Client: Here is the target, a HicB-like antitoxin domain protein from Treponema vincentii: MRKMTYLAVFEPVGNGAYSIYFPNVLGCVSYGKNFQEAQAMAQEALELHIYGLEKDGDELPVENFSDIQVEAGDIVCAITIYPDVVKKQMDNRRVRTNCTIPYHLKRKAEAQGINFSQVLETALEELCS

And here is the starting minibinder, 63 residues long: DEEEYFEKEFEKFIKKFPELTPEEVKEVKKEMKRLFFVFGFEFEEAKIVAERYIERLKKKRNQ

Predicted starting complex, target first:
């Protein structure tokens, strides 16, 4: 299982909240109202950022764990993600799709207990294979 | 609507940083949009993050 680790810097910004950035993942930032939320938000931000880079075919940031500079009060954490798991989750998420079908077909299908979403998914899998 | 709100607030915010290049302004806006629309943070929270990002950009220029 492929994994990637990057350092996150949690900057205190008052009232127990943190601003988050990744020194080696440019543009990956987040925020949390407390440290526990900030850790969860850092994970999600990194996951989505890496997912976007790979989907677009962009180069991935180099994993570098040295030579970071931080201010007093900052917290540094190593954040590990599993990009193949994230990709599977993003590819399998359910999304709403609106469609219409003839009334007589809808009535017949409902009378038979047919699951419209499952039929659509199966048909699309065959057509897109 | 939220897009009109964001654009208005962003224009007020970014005027405080005339030293940023157009490319840097684009990056700040992109990150603030993600924070506000994708992650659902308040605009004030997105501002806090953006201000920290801008300060880091300024430090790199002075090195």

Where do they meet?

Consultant: The target offers a strand surface carrying Val13, Ser19, Tyr21, Val29, Ser30 and Tyr31, a helical patch with Met41, Glu44, Ala45 and Leu48, and further negative charges at Glu11 and Glu71. The binder presents its second and third helices and the loop between them. All structures and outcomes here are computed rather than measured.

Client: Consider Phe41→Lys + Ile48→Gln. Phe41, in the binder's loop, touches target Tyr31 and Met41; Ile48, on helix 3, touches target Val13. Does this raise, lower, or preserve predicted binding?

Consultant: Preserves it. Both replacements keep those contacts, and Lys41 adds a hydrogen bond to the backbone of target Tyr31 and a salt bridge to target Glu37. Binder Arg34 reaches target Leu48, but binder Lys59 loses its bridge to target Glu71. Gains and losses may cancel, and the start remains the running best.

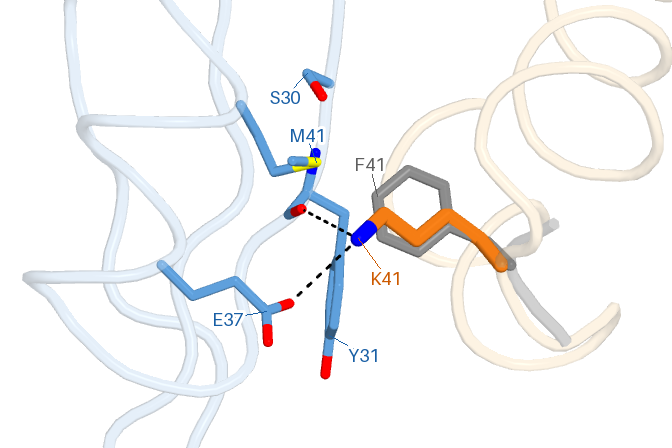
Phe41→Lys beside target Tyr31, Glu37 and Met41, with the old side chain gray, the new one orange and target residues blue. The close-ups each come from a single predicted structure, whose polar contacts are dashed; the discussion ignores those that don't recur across predictions.

Client: Leu35, on helix 2, rests against target Val29 and Ser30. Arg56, on helix 3, forms a salt bridge with target Glu11 and touches target Tyr21. True or false: relative to the running best, Leu35→Gln + Arg56→Glu would favor predicted binding.

Consultant: False; it is predicted to disfavor binding strongly. No reliable complex emerges. Glu56 may repel target Glu11, and polar glutamine may suit a valine surface poorly, but the effects cannot be separated.

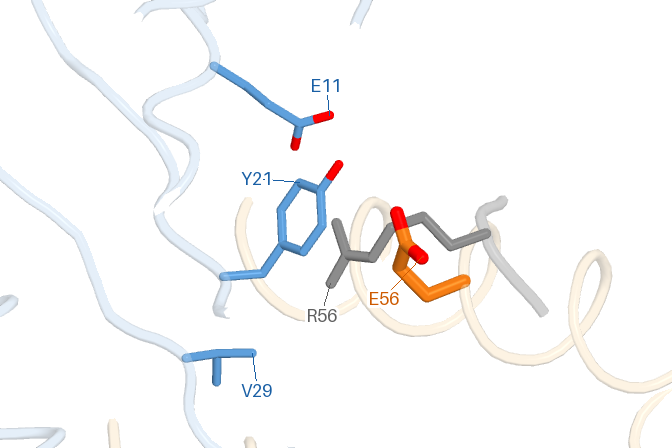
Arg56→Glu, overlaid on the earlier pose, with target Glu11, Tyr21 and Val29.

Client: Phe39, on helix 2, contacts target Glu44, Ala45 and Leu48, while Arg52, on helix 3, pairs with target Glu11. Up, down, or flat: modelled binding after Phe39→Met + Arg52→Asp?

Consultant: Far down, and the binder's placement becomes uncertain. Putting an acid beside target Glu11 is a plausible cause, though methionine could contribute.

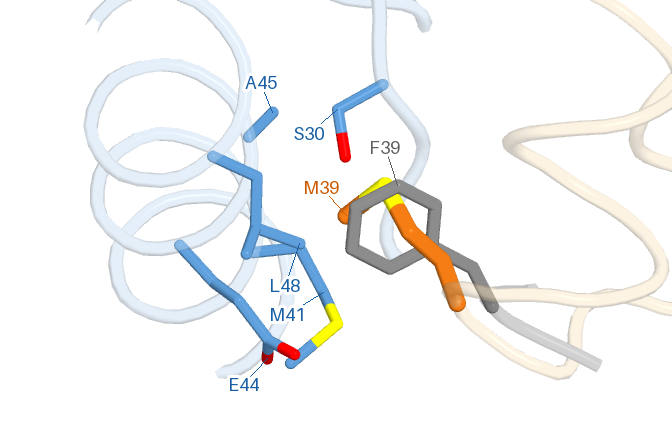
Phe39→Met near target Glu44, Ala45 and Leu48.

Client: Does Arg56→Phe alone, replacing the partner of target Glu11 and Tyr21, weaken the predicted interaction?

Consultant: Yes, it weakens it greatly, leaving no dependable contacts to read. A ring could in principle lie against tyrosine but cannot form a salt bridge, so arginine's charge probably matters.

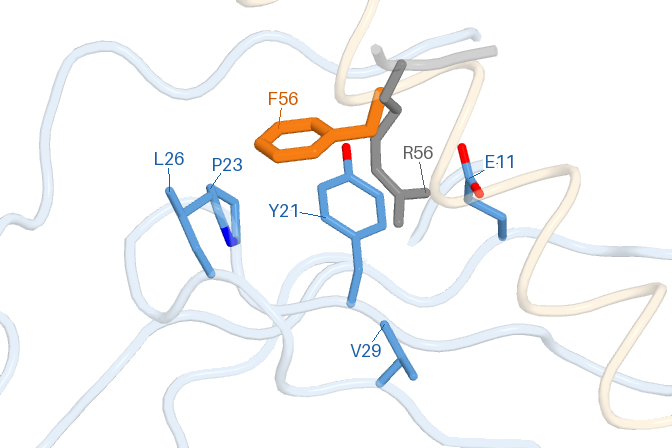
Arg56→Phe with target Glu11, Tyr21 and Leu26.

Client: Consider Phe39→Leu + Glu45→Leu. Phe39 lies on the target's helical patch, and Glu45, on helix 3, leans on target Tyr31. Does the pair raise, lower, or preserve computed binding?

Consultant: Lowers it sharply. With no trustworthy arrangement to inspect, this design alone cannot distinguish the loss of a ring from the loss of an acid.

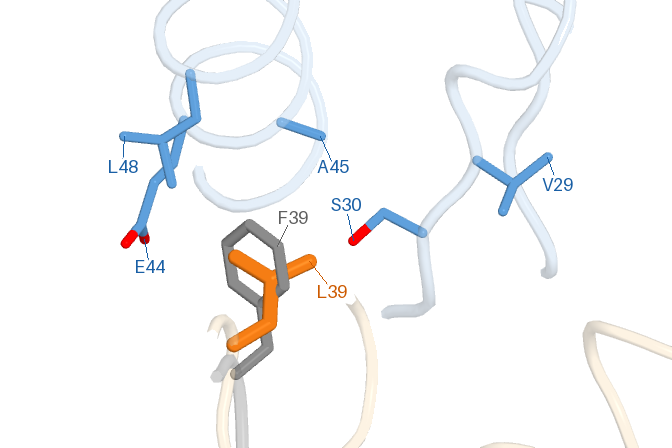
Phe39→Leu alongside target Glu44, Ala45 and Leu48.

Client: Val49, on helix 3, sits against target Val29 and Tyr31, and Phe41 shares that tyrosine. True or false: Phe41→Trp + Val49→Ile would improve predicted binding.

Consultant: False; the prediction is far worse, without a settled binding position. Two larger side chains may crowd the space around target Tyr31.

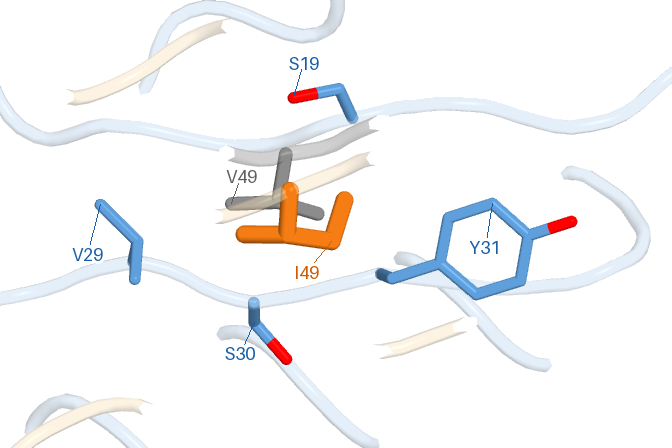
Val49→Ile near target Ser19, Val29 and Tyr31.

Client: Up, down, or flat: expected binding after just Phe41→Trp, at the contact with target Tyr31 and Met41?

Consultant: Down steeply, again without a reliable complex. Tryptophan is enough to cause the loss, perhaps because its double ring is too bulky here. The effect of Ile49 remains unknown.

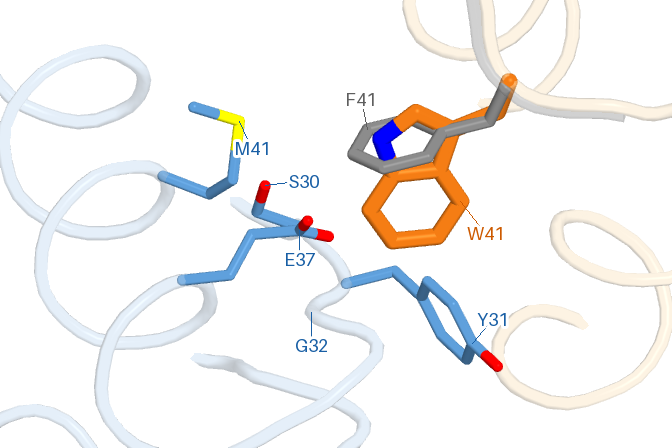
Phe41→Trp, overlaid on the earlier pose, with target Tyr31, Glu37 and Met41.

Client: Glu45 and Val49 both touch target Tyr31, and Val49 also meets target Val29. Does Glu45→Asp + Val49→Ala weaken the modelled interaction?

Consultant: Yes, severely, and the docking becomes uncertain. Both side chains are shorter and may no longer reach the strand surface, though either could be responsible.

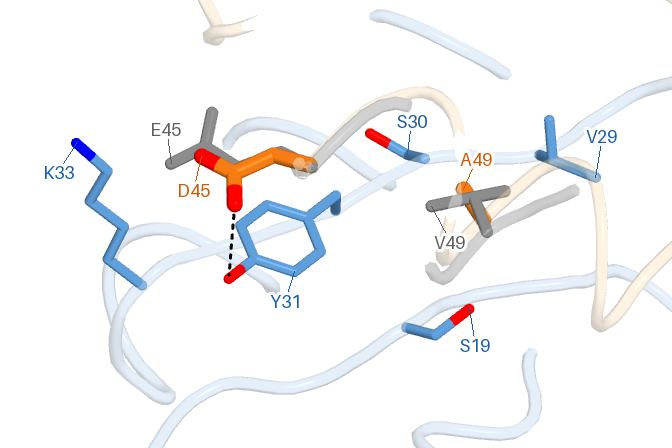
Glu45→Asp + Val49→Ala with target Val29, Tyr31 and Lys33.

Client: Consider Leu35→Pro + Arg52→Ile. Leu35 covers target Val29 and Ser30, and Arg52 bridges to target Glu11. Is predicted binding raised, lowered, or preserved?

Consultant: Lowered greatly, with no convincing placement. Proline may disrupt helix 2, and isoleucine cannot pair with a charge. Either could explain it.

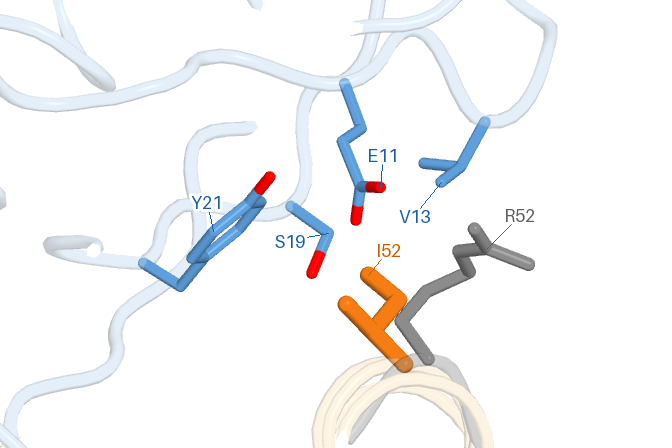
Arg52→Ile, overlaid on the earlier pose, with target Glu11, Val13 and Tyr21.

Client: True or false: Phe39→Leu by itself, replacing the ring against target Glu44, Ala45 and Leu48, would favor computed binding.

Consultant: True, and this design becomes the running best. Leu39 keeps only target Ala45, and binder Glu31 loses target Gly27, so the contacts do not explain the gain. It does suggest that Glu45→Leu, alone or in combination, caused the earlier loss.

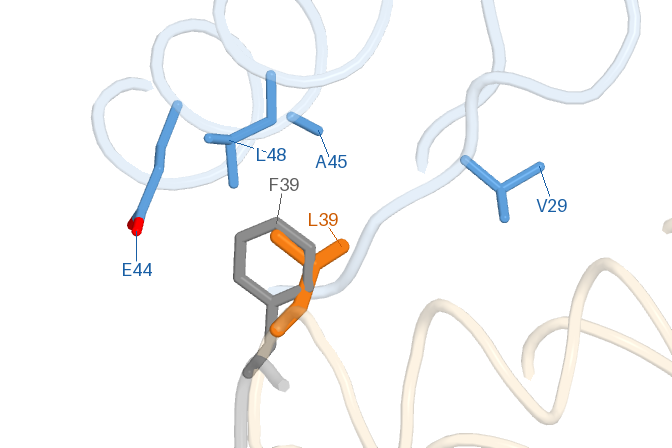
Phe39→Leu with target Val29, Glu44, Ala45 and Leu48.

Client: In that design, Arg52 touches target Val13 and bridges to target Glu11. Up, down, or flat: predicted binding after Arg52→Lys?

Consultant: Flat, so arginine stays. Lys52 lacks the salt bridge but lies against target Glu11, Val13 and Ser19. A long, positive side chain may be sufficient here.

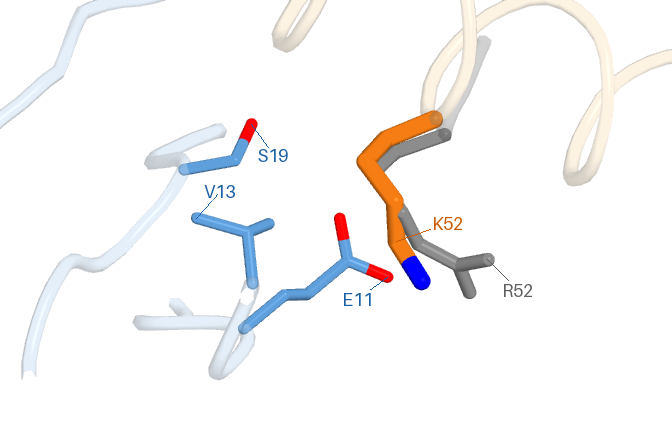
Arg52→Lys beside target Glu11, Val13 and Ser19.

Client: Tyr5, on helix 1, makes no lasting contact with the target. Does Tyr5→Phe weaken the predicted interaction?

Consultant: No, it is essentially unaffected, and the change is not kept. Phe5 also stays off the target, so the hydroxyl probably matters little.

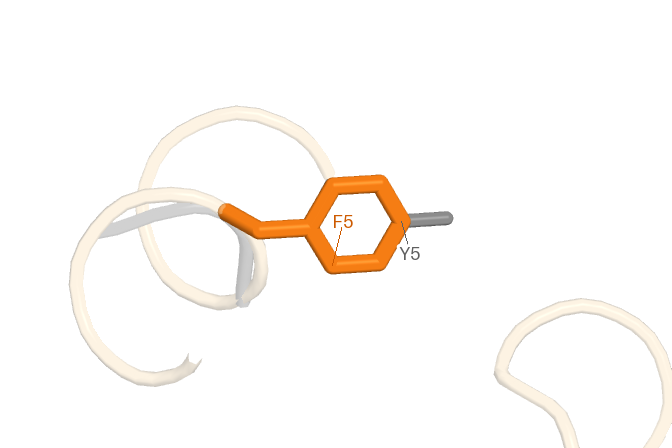
Tyr5→Phe, with no target residue near enough to show.

Client: Consider Phe41→Leu + Arg56→Phe. Phe41 meets target Tyr31 and Met41; Arg56 meets target Glu11 and Tyr21. Does this raise, lower, or preserve modelled binding?

Consultant: Lowers it drastically, leaving no credible complex. Arg56→Phe does that by itself in the starting design, so this says little about leucine at position 41.

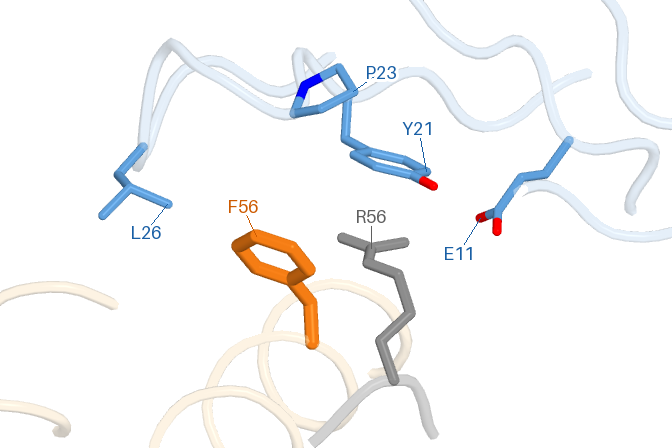
Arg56→Phe near target Glu11, Tyr21, Pro23 and Leu26.

Client: Leu39 touches target Ala45, and Phe41 still spans target Tyr31 and Met41. True or false: Leu39→Phe + Phe41→Met would favor predicted binding over the running best.

Consultant: False; it is expected to disfavor binding heavily. Phe39 contacts target Ala45 and Leu48, but the binder's new Met41 holds only target Tyr31, and binder Leu35 loses target Ser30. Undoing the helpful leucine and loosening the loop's fit may both contribute.

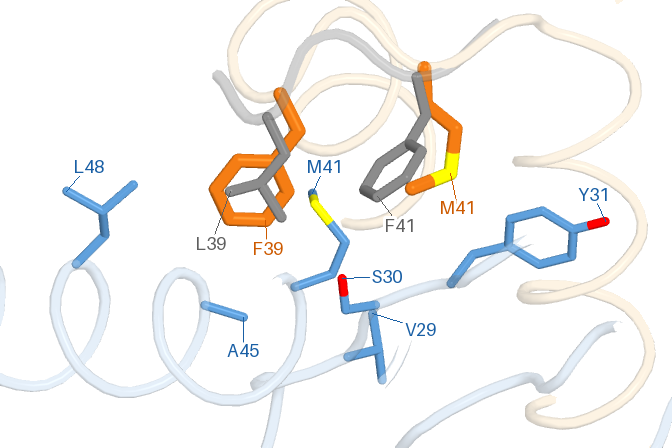
Leu39→Phe + Phe41→Met with target Tyr31, Met41, Ala45 and Leu48.

Client: Binder Glu31, on helix 2, rests on target Val29, and Phe41 on target Tyr31 and Met41. Up, down, or flat: computed binding after Glu31→Ser + Phe41→Ile?

Consultant: Up, and both changes join the running best. Ser31 hydrogen-bonds to the backbone of target Gly27, while Ile41 keeps the ring's partners and adds target Ser30. Binder Leu39 gains target Glu44 and binder Val49 gains target Ser19, although binder Ile48 loses a contact with target Tyr31. Smaller side chains may allow closer seating, but neither earns the credit alone.

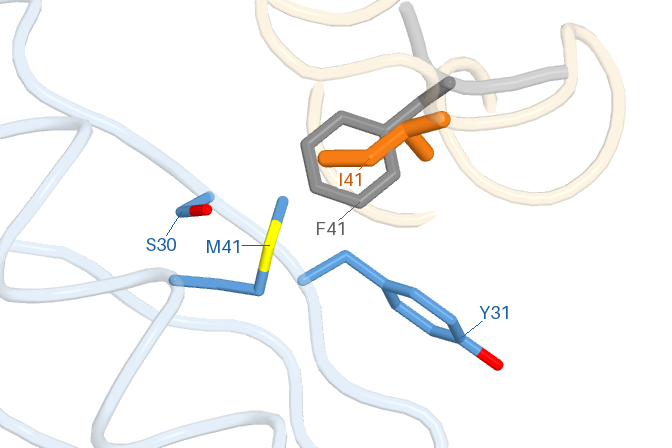
Phe41→Ile beside target Ser30, Tyr31 and Met41.

Client: Val38, on helix 2, touches target Leu48, and Tyr53, on helix 3, touches target Gly27. Does Val38→Gly + Tyr53→Leu weaken the modelled interaction?

Consultant: No, it is predicted to tighten, and both changes are carried forward. Gly38 only grazes target Leu48, and Leu53 has no persistent target contact. Binder Leu39 gains target Ser30, while binder Ser31 loses its hydrogen bond. Less bulk might let helix 2 settle differently, but the contacts give no clear explanation.

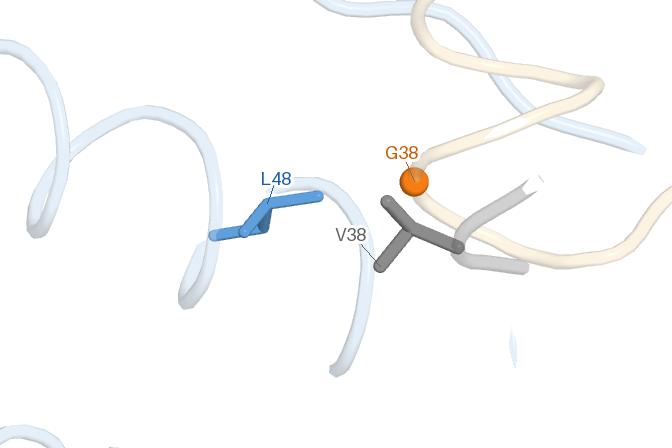
Val38→Gly near target Leu48.

Client: Consider Ile48→Val, at the binder's contact with target Val13. Does it raise, lower, or preserve predicted binding?

Consultant: Preserves it, so Ile48 stays. Valine still reaches target Val13, as glutamine does, which suggests a tolerant position.

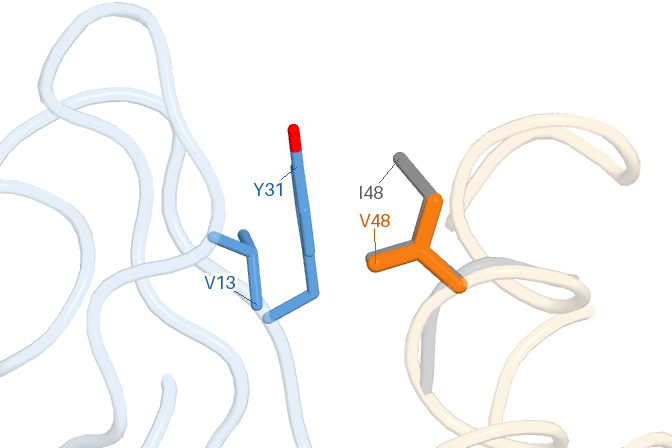
Ile48→Val with target Val13 and Tyr31.

Client: Which design is best overall?

Consultant: The one carrying Glu31→Ser + Val38→Gly + Phe39→Leu + Phe41→Ile + Tyr53→Leu. Its predicted binding is far better than the start's, and its interface is modelled with confidence.

Its sequence is: DEEEYFEKEFEKFIKKFPELTPEEVKEVKKSMKRLFFGLGIEFEEAKIVAERLIERLKKKRNQ

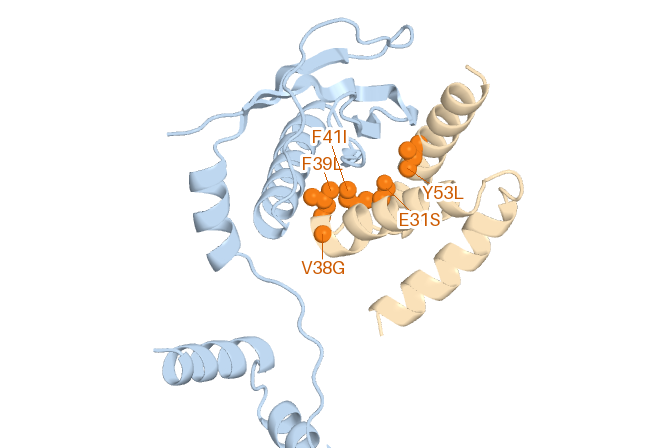
The whole final complex, with the target pale blue, the binder pale orange and side chains that differ from the start as orange spheres.

Client: What does this target want from a binder?

Consultant: The predictions favor a core of moderately sized aliphatic side chains. Binder Leu35 and Val49 cover the strand surface around target Val29, Leu39 reaches target Ser30, Glu44 and Ala45, and Ile41 fits against target Ser30, Tyr31 and Met41. They also favor keeping binder Glu45 against target Tyr31.

Beside that core, they favor long, positive side chains facing target Glu11: arginine at binder position 56, and arginine or lysine at 52. Binder Lys59 bridges to target Glu71 and binder Arg34 hydrogen-bonds to the backbone of target Gly27, though neither is varied. Position 48 is permissive, and smaller residues at 31, 38 and 53 are supported only as parts of paired changes.

The clearest things to avoid are tryptophan at 41 and phenylalanine at 56. Less directly, the predictions argue against acids facing target Glu11, proline or glutamine at 35, leucine at 45, and shortening 45 and 49 together.